The binder covers a helical face of a bacterial Dabb family protein, together with the loops beside it. This surface mixes acidic and basic side chains with a few hydrophobic ones.

The target sequence is: MVYHIVMWNFLDSMTEEEKKSAGSRIKEELMAVKEQVKGAISIEVILSPLSSSNMEMALMSSFENEKALKQYQEHPAHLKAADYIRKVTCSRACMDYEI

The starting binder is an antibody Fv: VH: QVQLVESGGGLVQPGGSLRLSCAASGFTLSDSEISWVRQAPGKGLEWVSAISEGGGITYYADSVKGRFTISRDNSKNTLYLQMNSLRAEDTAVYYCARDDVTPNRREPGAVWGQGTLVTVSS VL: QSALTQPASVSGSPGQSITISCTGTSSDVERLIGLSWYQQHPGKAPKLMIYGVSKRPSGVSNRFSGSKSGNTASLTISGLQAGDEADYYCSSFDSSSDTYVFGTGTKVEIK

Backbone model:
């Protein structure tokens, strides 16, 4: 099983209302990709980090294998969501691992 | 050193077609989002189209949707704008630009070409 | 296309400060992401002056500053100089249509 963890910060020029609106769209779009890709096991988007966090949004996801992760990332719906994320975020950290 | 150069502008009749080219040097086009932006004589700037880094997603202004197609040839490091069903209101100088309209870059690599003139007239 | 509205012109004397406004036509400010300002001299391509609402690219004078409040962004030019006489455009990404938009443009005149 392959795990895919991504964290972002929103643009520092964005207001809290702008961040909330963008986060809701990102969650909706990333969750919708799961319905279109075989081998995606779980996809969660975290928008309410605790105050100890230095990151504002996270994707917590798991896949059957590396091939399934690659198919998810290359899916046209994911490419669109990822491009929107790039427009509204200024940082990205990613960790992929297998158990 | 970093440069964008547009070409392919000219005079065309309404309903005609034209393909613009934007040649990049000093950087790899596929690493950046690239836009076409136009400016009618004596008028303001109008965003026309963009292609995402990697090329997976294309964007169009409503005024050109269905008539214009943005594309990229990575082997030639060249961006294209195929313009079909041209109208008089498409008359403008057309610029290609790297990241100039993207709100997010920490150090935007603002690169604009010199523009190429398209005139749509009978 | 959604418009960002700017005054047609703003004028000032050498050494003064001027401010150019850029106002969204939609009351939903969450739609417009980031904001950039461009300077354009006649016959030239635009030059990026401000991005991310208030950030300056390398090589842009600190006489140029940007801000945003509600549905209105502002570009301020302090210590106005003859070389600042140009057209100025704001720009943003409209997340409701996934398109970029430019403002209507402002001519800055030195008197």
């Amino acid at each position: 099983m392959v795990y895919h963890i991504v964290m972002w910060n929103f643009l520092d020029s964005m207001t809290e209302e702008e961040k909330k609106s963008a986060g809701s769209r990102i969650k909706e779009e990333l969750m919708a990709v799961k319905e279109q890709v075989k081998g995606a096991i779980s996809i969660e988007v975290i928008l309410s980090p605790l105050s100890s966090s230095n990151m504002e949004m996270a994707l917590m996801s798991s896949f059957e294998n590396e091939k399934a992760l690659k198919q998810y990332q290359e899916h046209p719906a994911h490419l669109k969501a990822a491009d929107y994320i790039r427009k509204v975020t200024c940082s990205r950290a990613c960790m992929d691992y297998e158990i | 050193q970093v440069q964008l150069v547009e070409s392919g502008g000219g005079l065309v009749q309404p309903g005609g077609s034209l393909r613009l080219s934007c040649a990049a040097s000093g950087f790899t086009l596929s690493d950046s989002e690239i836009s076409w932006v136009r400016q009618a004589p004596g008028k303001g700037l109008e965003w026309v189209s963009a292609i995402s880094e990697g090329g997976g997603i294309t964007y169009y202004a409503d005024s050109v949707k269905g008539r214009f197609t943005i594309s990229r040839d990575n082997s030639k490091n060249t961006l294209y704008l195929q313009m079909n069903s041209l109208r008089a209101e498409d008359t403008a100088v057309y610029y290609c630009a790297r990241d100039d309209v993207t709100p997010n870059r920490r150090e935007p690599g603002a690169v604009w070409g010199q523009g190429t003139l398209v005139t749509v007239s009978s | 296309q959604s418009a960002l509205t700017q005054p047609a012109s703003v004028s000032g004397s050498p050494g003064q400060s001027i401010t150019i406004s850029c106002t969204g036509t939609s009351s939903d400010v969450e739609r417009l992401i980031g904001l950039s300002w461009y300077q354009q001299h006649p016959g030239k391509a635009p030059k990026l002056m401000i991005y991310g609402v208030s950030k300056r690219p390398s090589g842009v004078s600190n006489r140029f500053s940007g801000s945003k409040s509600g549905n209105t962004a502002s570009l301020t030019i302090s210590g106005l100089q003859a070389g600042d006489e140009a057209d100025y455009y704001c720009s943003s990404f409209d997340s409701s249509s996934d398109t970029y938009v430019f403002g209507t443009g402002t001519k800055v005149e030195i008197k």

Heavy and light chain residues carry the prefixes H: and L:, and target residues carry none. Numbering runs sequentially along each chain and follows no antibody scheme. Nothing here has been made or assayed; structures and binding effects alike are computed.

Design 1 introduces H:V101R/L:I33L. H:Val101, in CDR-H3, has no steady target contact, while L:Ile33, in CDR-L1, rests against Val88. Following these mutations, the complex shows essentially unchanged predicted binding, and the starting design is kept. The leucine touches Lys87 as well as Val88, but the arginine finds no partner.

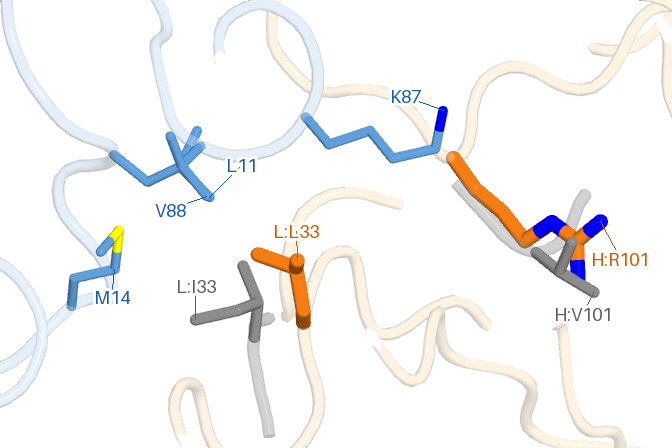
L:I33L and H:V101R with Leu11, Met14, Lys87 and Val88; close-ups show old side chains gray, new ones orange and target residues blue. The close-ups each come from a single predicted structure, whose polar contacts are dashed; the text counts only contacts that most of the models share.

Design 2 tests H:Y59N/L:D98W. H:Tyr59, in CDR-H2, hydrogen-bonds to Asp83, and L:Asp98, in CDR-L3, forms salt bridges with Arg25 and Lys80. Against the target, this form is predicted to perform worse than the starting design. The binder shifts, the asparagine makes no contact, and the tryptophan lies against Lys80, Asp83 and Tyr84. Even with a hydrogen bond to Asp83, it probably cannot repay the lost interactions.

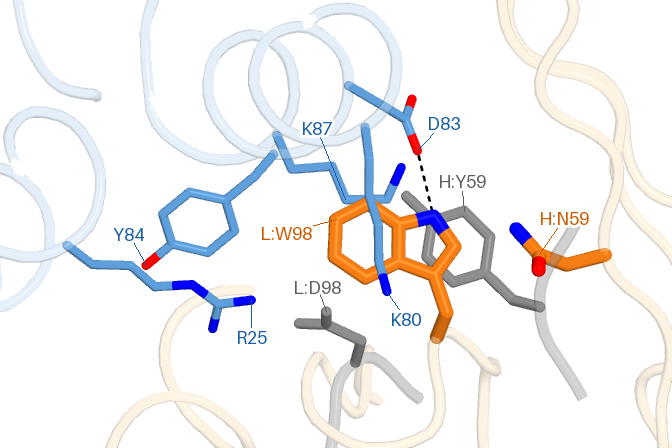
L:D98W and H:Y59N with Arg25, Lys80, Asp83 and Tyr84.

Design 3 combines H:I57V/H:V101R/H:P103D. H:Ile57, in CDR-H2, leans on Leu79 and Lys80; in CDR-H3, H:Val101 is unengaged and H:Pro103 grazes Lys87. Together these mutations favor binding in the model, and they are carried forward. The valine keeps both contacts, H:Arg101 hydrogen-bonds to the backbone of Arg86 and Thr89, and H:Asp103 pairs backbone to backbone with Ser91. Unlike proline, aspartate has a backbone NH, and the altered loop may position the arginine that was idle in design 1.

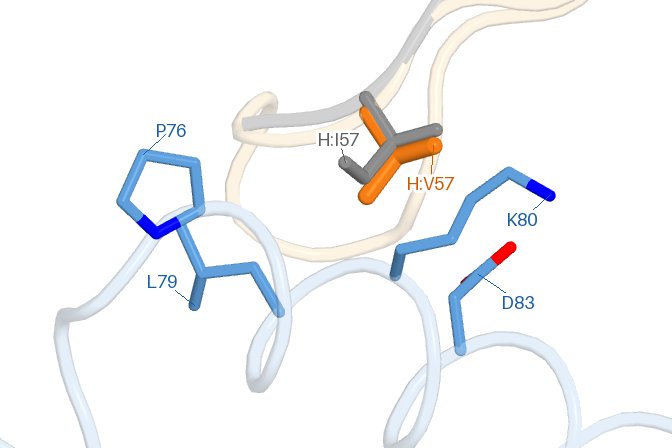
H:I57V with Leu79, Lys80 and Asp83.

Design 4 adds H:G109F/L:E30S. H:Gly109, in CDR-H3, makes no contact, and L:Glu30, in CDR-L1, skirts Glu17, Glu18 and Ser21. With this pair, the binder is predicted to rank above the best design so far, and both mutations are retained. The serine settles against Glu17 and Glu18, plausibly relieving charge repulsion. The phenylalanine stays off the target, although an indirect contribution is possible.

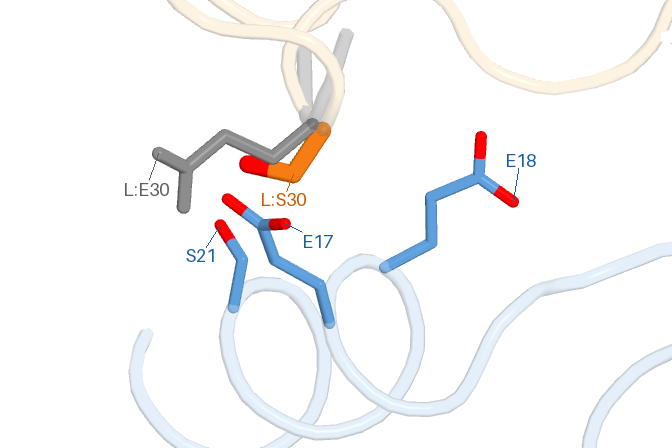
L:E30S with Glu17, Glu18 and Ser21.

Design 5 carries L:S30E/L:S95F. L:Ser30 adjoins the two glutamates, and the backbone of L:Ser95, in CDR-L3, hydrogen-bonds to Arg25. All told, this variant is expected to bind more weakly. The glutamate turns toward Arg25 and Tyr84, while the phenylalanine meets Tyr84, Lys87 and Val88. These gains may come at the expense of established contacts, since L:Asp98 loses Arg25 and L:Phe93 loses Tyr84.

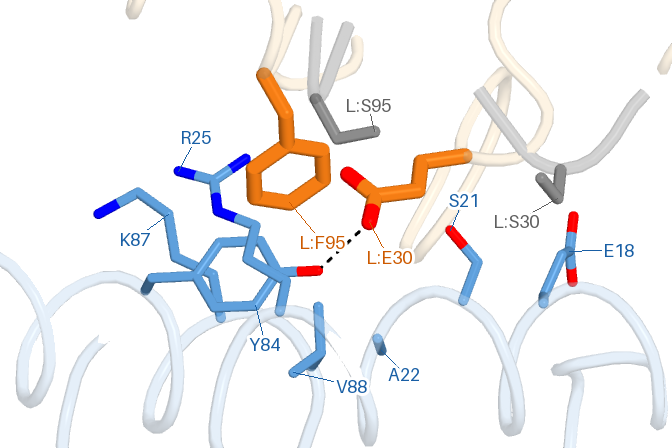
L:S30E and L:S95F with Arg25, Tyr84, Lys87 and Val88.

Design 6 replaces two CDR-L3 aromatics, L:F93T/L:Y100Q. L:Phe93 lies against Tyr84 and Lys87, and L:Tyr100 hydrogen-bonds to Lys87. Following these mutations, the complex shows severely impaired predicted binding. Neither replacement reaches the target, and L:Ser30 disengages too. Aromatic rings can cradle the long hydrocarbon stem of a lysine, a role these smaller polar residues probably cannot fill.

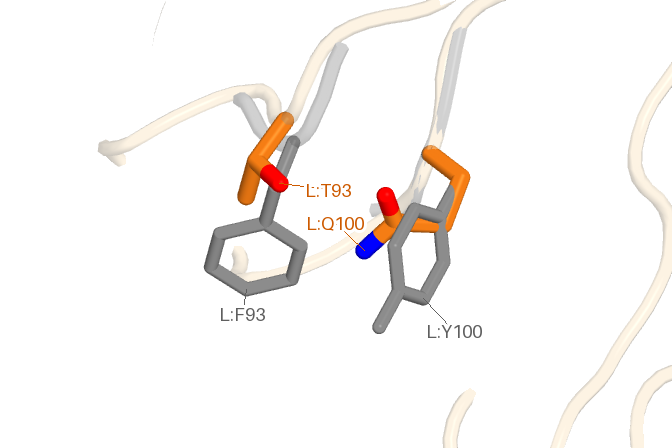
L:F93T and L:Y100Q, with the old binder laid onto the new pose and no target residue near enough to draw.

Design 7 tests H:S30I/H:V57I/L:F93Y. H:Ser30, in CDR-H1, has no partner; H:Val57 touches Leu79 and Lys80, and L:Phe93 touches Tyr84 and Lys87. Against the target, this form is predicted to perform worse than the best design so far. H:Ile30 remains unengaged, and the other two keep their predecessors' partners, so the contacts do not explain the decline.

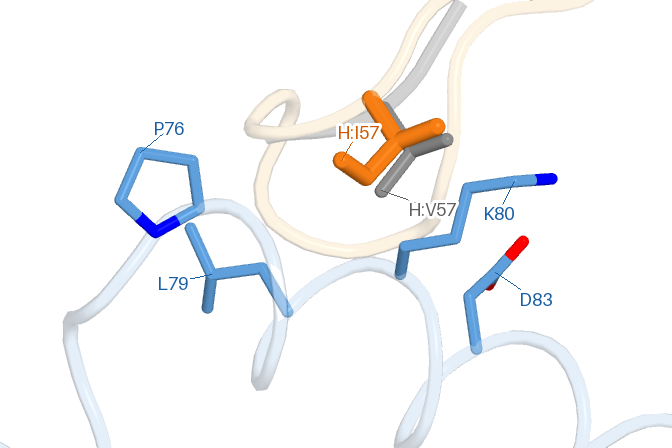
H:V57I with Leu79, Lys80 and Asp83.

Design 8 shortens two side chains, H:E53D/L:I33A. H:Glu53, in CDR-H2, forms a salt bridge with Arg86, and L:Ile33 rests on Val88. In the model, these mutations disfavor binding. The aspartate preserves the bridge but brings its charge near Asp83, while the alanine trades Val88 for Met14. Either repulsion or reduced hydrophobic contact could be responsible.

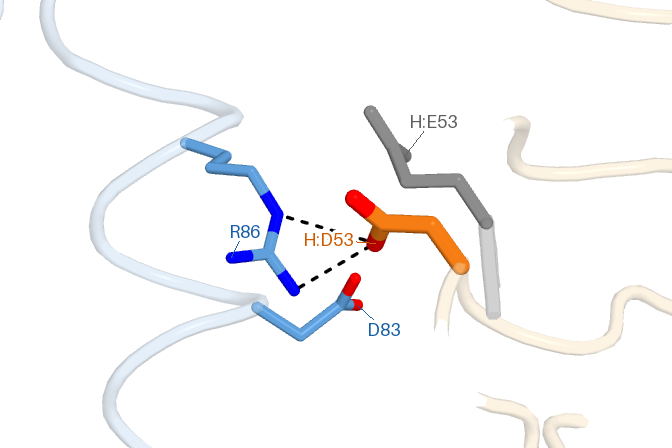
H:E53D with Asp83 and Arg86.

Design 9 introduces L:S30F/L:G52S. L:Ser30 sits against Glu17 and Glu18, and L:Gly52, in CDR-L2, only brushes Ser13. With this pair, the binder is predicted to rank below the best design so far. The new serine gains nothing, and the phenylalanine makes no steady contact, perhaps because a bulky nonpolar ring suits this acidic patch poorly.

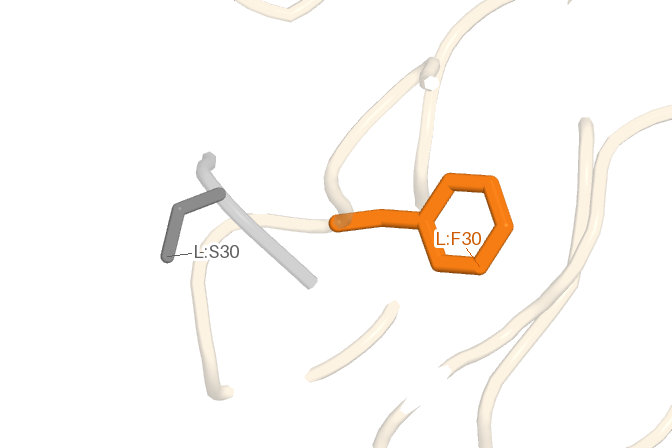
L:S30F, with the old binder laid onto the new pose and no target residue near enough to draw.

Design 10 carries H:R101Q/L:F93G. H:Arg101 lies along Arg86, and L:Phe93 covers Tyr84 and Lys87. All told, this variant is expected to bind far more weakly. The glutamine hydrogen-bonds to the Arg86 backbone, but the glycine touches nothing and L:Ser30 again disengages. The resemblance to design 6 suggests that losing the ring is the larger cost.

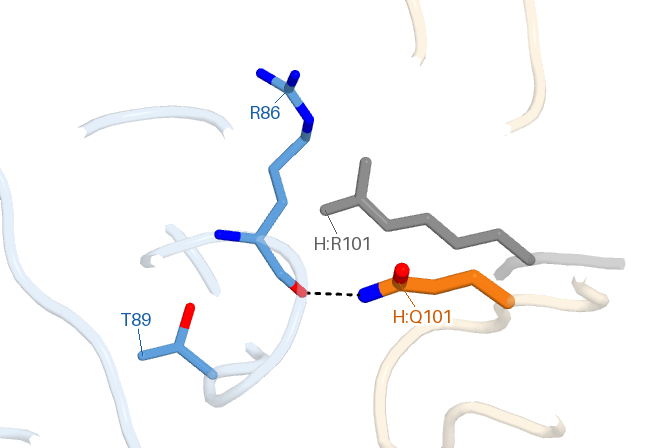
H:R101Q with Arg86 and Thr89.

Design 11 tests H:Y59E/H:D103F. H:Tyr59 now spans Lys80, Asp83 and Lys87, hydrogen-bonding to Asp83, while H:Asp103 pairs with the Ser91 backbone. Following these mutations, the complex shows about the same predicted binding, and neither is adopted. The glutamate forms a salt bridge with Lys80, which may offset the lost ring. The phenylalanine keeps the backbone bond, which needs no particular side chain, and also leans on Ser91.

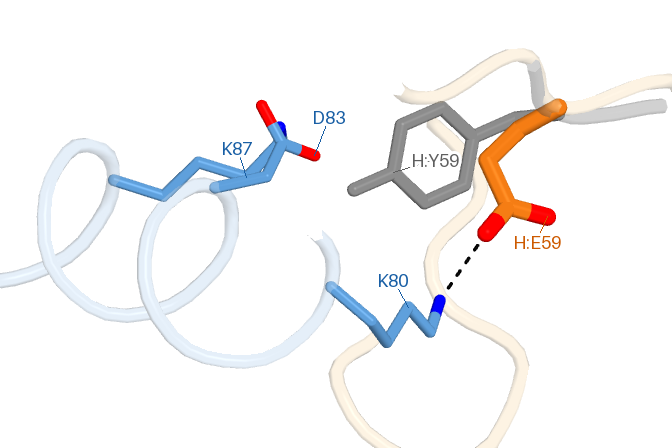
H:Y59E with Lys80, Asp83 and Lys87.

Design 12 introduces H:E33P/L:G52T. H:Glu33, in CDR-H1, forms a salt bridge with Lys87 despite lying near Asp83; L:Gly52 brushes Ser13. Against the target, this form is predicted to perform worse than the best design so far. The threonine reaches Leu11, but the proline makes no contact. Lys87 loses its counter-charge and now lies near H:Arg101, a likely penalty.

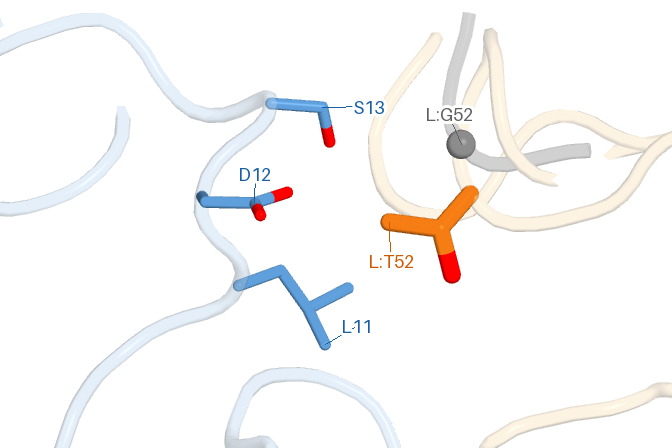
L:G52T with Leu11, Asp12 and Ser13.

Design 13 combines H:R105D/L:S96G, in CDR-H3 and CDR-L3 respectively. Neither original residue has a steady target contact. These mutations favor binding in the model and are carried forward. H:Asp105 hydrogen-bonds to both the backbone and side chain of Ser13, H:Asn104 pairs with the Asp12 backbone, and H:Arg106 meets Leu11. A carboxylate accepts hydrogen bonds well and may anchor CDR-H3 to this loop. The glycine touches nothing, and its share is unknown.

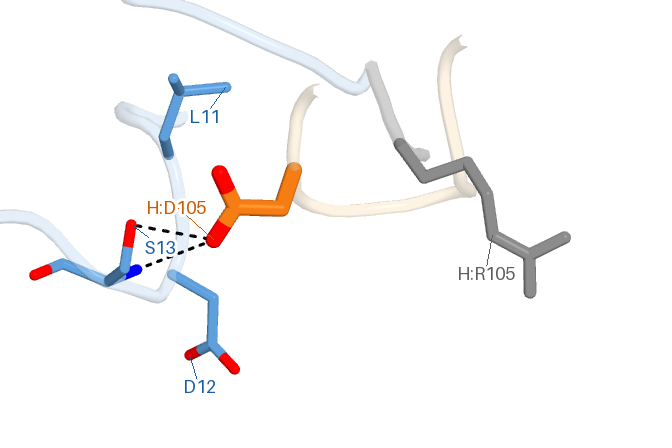
H:R105D with Leu11, Asp12 and Ser13.

Design 14 tests H:Y59G/H:R106H. H:Tyr59 spans Lys80, Asp83 and Lys87, while H:Arg106 touches Leu11 and the like-charged Lys87. With this pair, the binder is predicted to rank below the best design so far. The glycine offers no contact, the histidine scarcely reaches Lys87, and H:Asn104 leaves Asp12. Lost contact probably outweighs any relief of repulsion.

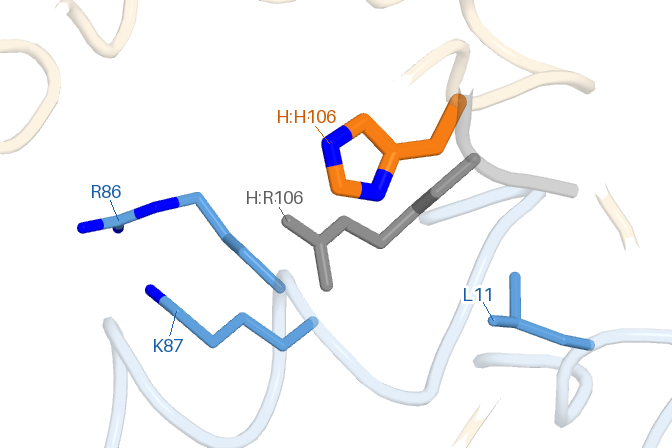
H:R106H with Leu11, Arg86 and Lys87.

Design 15 carries H:N104G/L:S95L. H:Asn104 rests against Asp12 and pairs with its backbone, and the L:Ser95 backbone bonds to Arg25. All told, this variant is expected to bind far more weakly. Both backbone bonds survive, but the glycine loses the packing against Asp12, and the leucine takes over Tyr84 from L:Phe93. As in design 5, bulk at light chain position 95 may displace that ring, though the contacts only partly explain so large a drop.

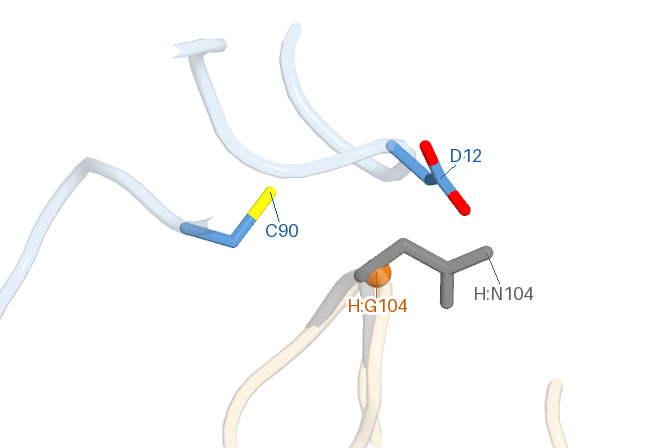
H:N104G with Asp12 and Cys90.

Design 16 introduces H:D105E/L:S30N. H:Asp105 hydrogen-bonds to Ser13, and L:Ser30 adjoins Glu17 and Glu18. Following these mutations, the complex shows essentially unchanged predicted binding, and neither is kept. The glutamate holds Ser13 and also reaches Leu11 and the Asp12 backbone, while the asparagine merely grazes Ser21. Either acid seems to suit this loop, although a gain could be masking a loss.

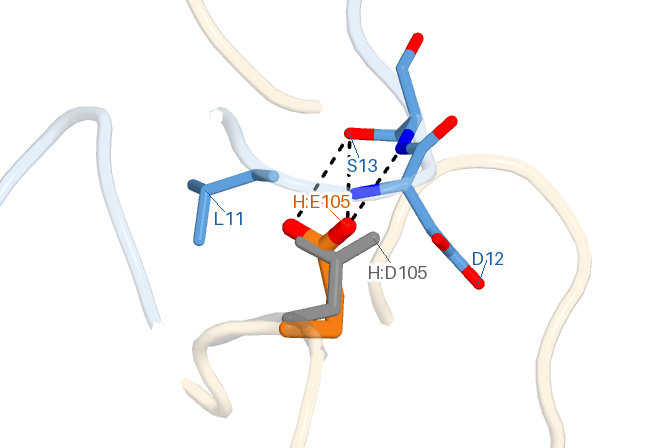
H:D105E with Leu11, Asp12 and Ser13.

Design 17 combines H:E33P/H:D105Q/L:S30D. The original residues pair with Lys87, hydrogen-bond to Ser13, and adjoin Glu17 and Glu18, respectively. Against the target, this form is predicted to perform far worse than the best design so far. Proline and glutamine make no steady contacts, and the aspartate sits against Glu17. Removing two engaged carboxylates while placing another beside an acid probably compounds the damage.

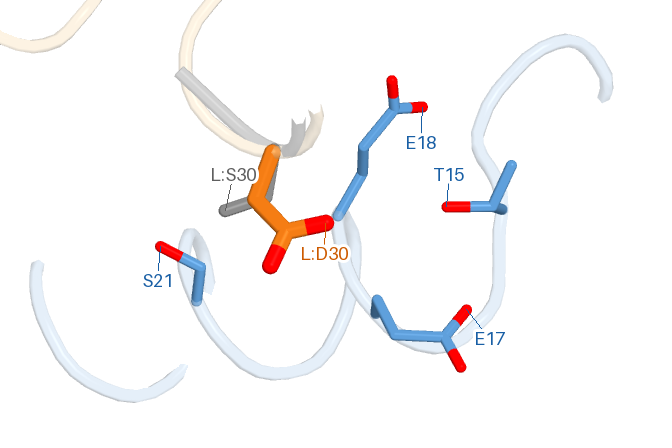
L:S30D with Glu17, Glu18 and Ser21.

Design 18 tests H:R101V/H:N104F/L:F93N. H:Arg101 bonds to the backbone of Arg86 and Thr89, H:Asn104 engages Asp12, and L:Phe93 covers Tyr84 and Lys87. In the model, these mutations strongly disfavor binding. H:Phe104 keeps Asp12 and adds Cys90, but the valine and asparagine touch nothing. Losing both the arginine's hydrogen bonds and the light chain ring is the likely cause.

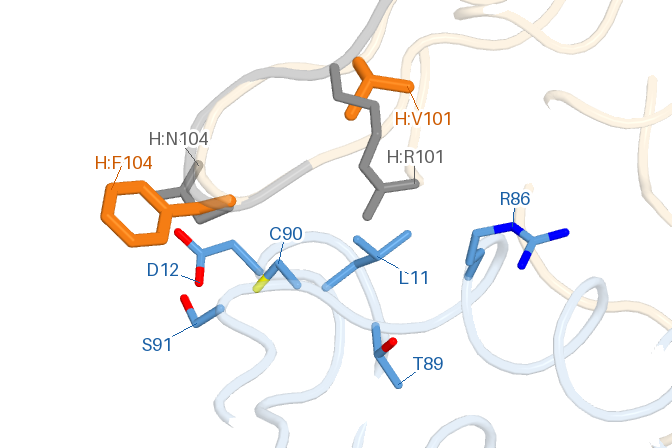
H:N104F and H:R101V with Asp12, Arg86, Thr89 and Cys90.

The best design overall is design 13, which carries H:I57V/H:V101R/H:P103D/H:R105D/H:G109F and L:E30S/L:S96G. Its modelled interface is confident, and its predicted binding is far better than that of the starting design.

Its sequence is: VH: QVQLVESGGGLVQPGGSLRLSCAASGFTLSDSEISWVRQAPGKGLEWVSAISEGGGVTYYADSVKGRFTISRDNSKNTLYLQMNSLRAEDTAVYYCARDDRTDNDREPFAVWGQGTLVTVSS VL: QSALTQPASVSGSPGQSITISCTGTSSDVSRLIGLSWYQQHPGKAPKLMIYGVSKRPSGVSNRFSGSKSGNTASLTISGLQAGDEADYYCSSFDSGSDTYVFGTGTKVEIK

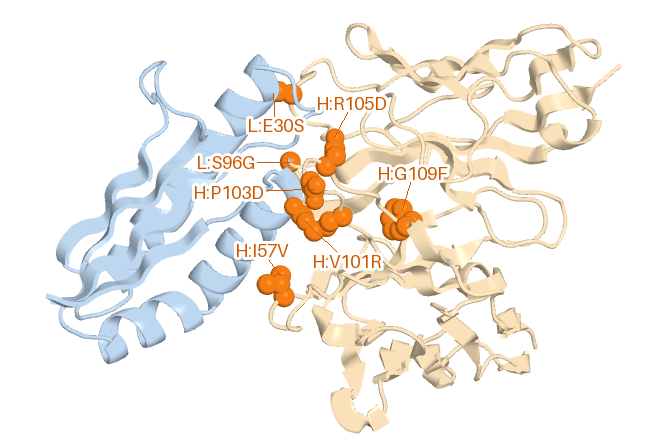
The final complex, with the target pale blue, the binder pale orange and side chains that differ from the start as orange spheres.

Because the mutations came in groups, individual preferences remain inferences. The predictions favor a binder that surrounds Lys87 with the ring of L:Phe93, a hydrogen bond from L:Tyr100 and the charge of H:Glu33. They also favor complementary charges around it: H:Glu53 for Arg86, L:Asp98 for Arg25 and Lys80, L:Lys55 for Asp12, and the framework residue L:Lys68 for Glu18. Heavy chain position 59 suits tyrosine, or possibly glutamate, and position 57 a small hydrophobic residue against Leu79. CDR-H3 does best with arginine at 101 bonding to the backbone of Arg86 and Thr89, and an acid at 105 holding Ser13.

Beside Glu17 and Glu18, the predictions favor a small neutral residue at light chain position 30. They argue against acid or bulk there, against large side chains at light chain position 95, and against trading salt bridges for added surface. Above all, they argue against removing the ring at light chain position 93, since every design without it shows a large predicted loss.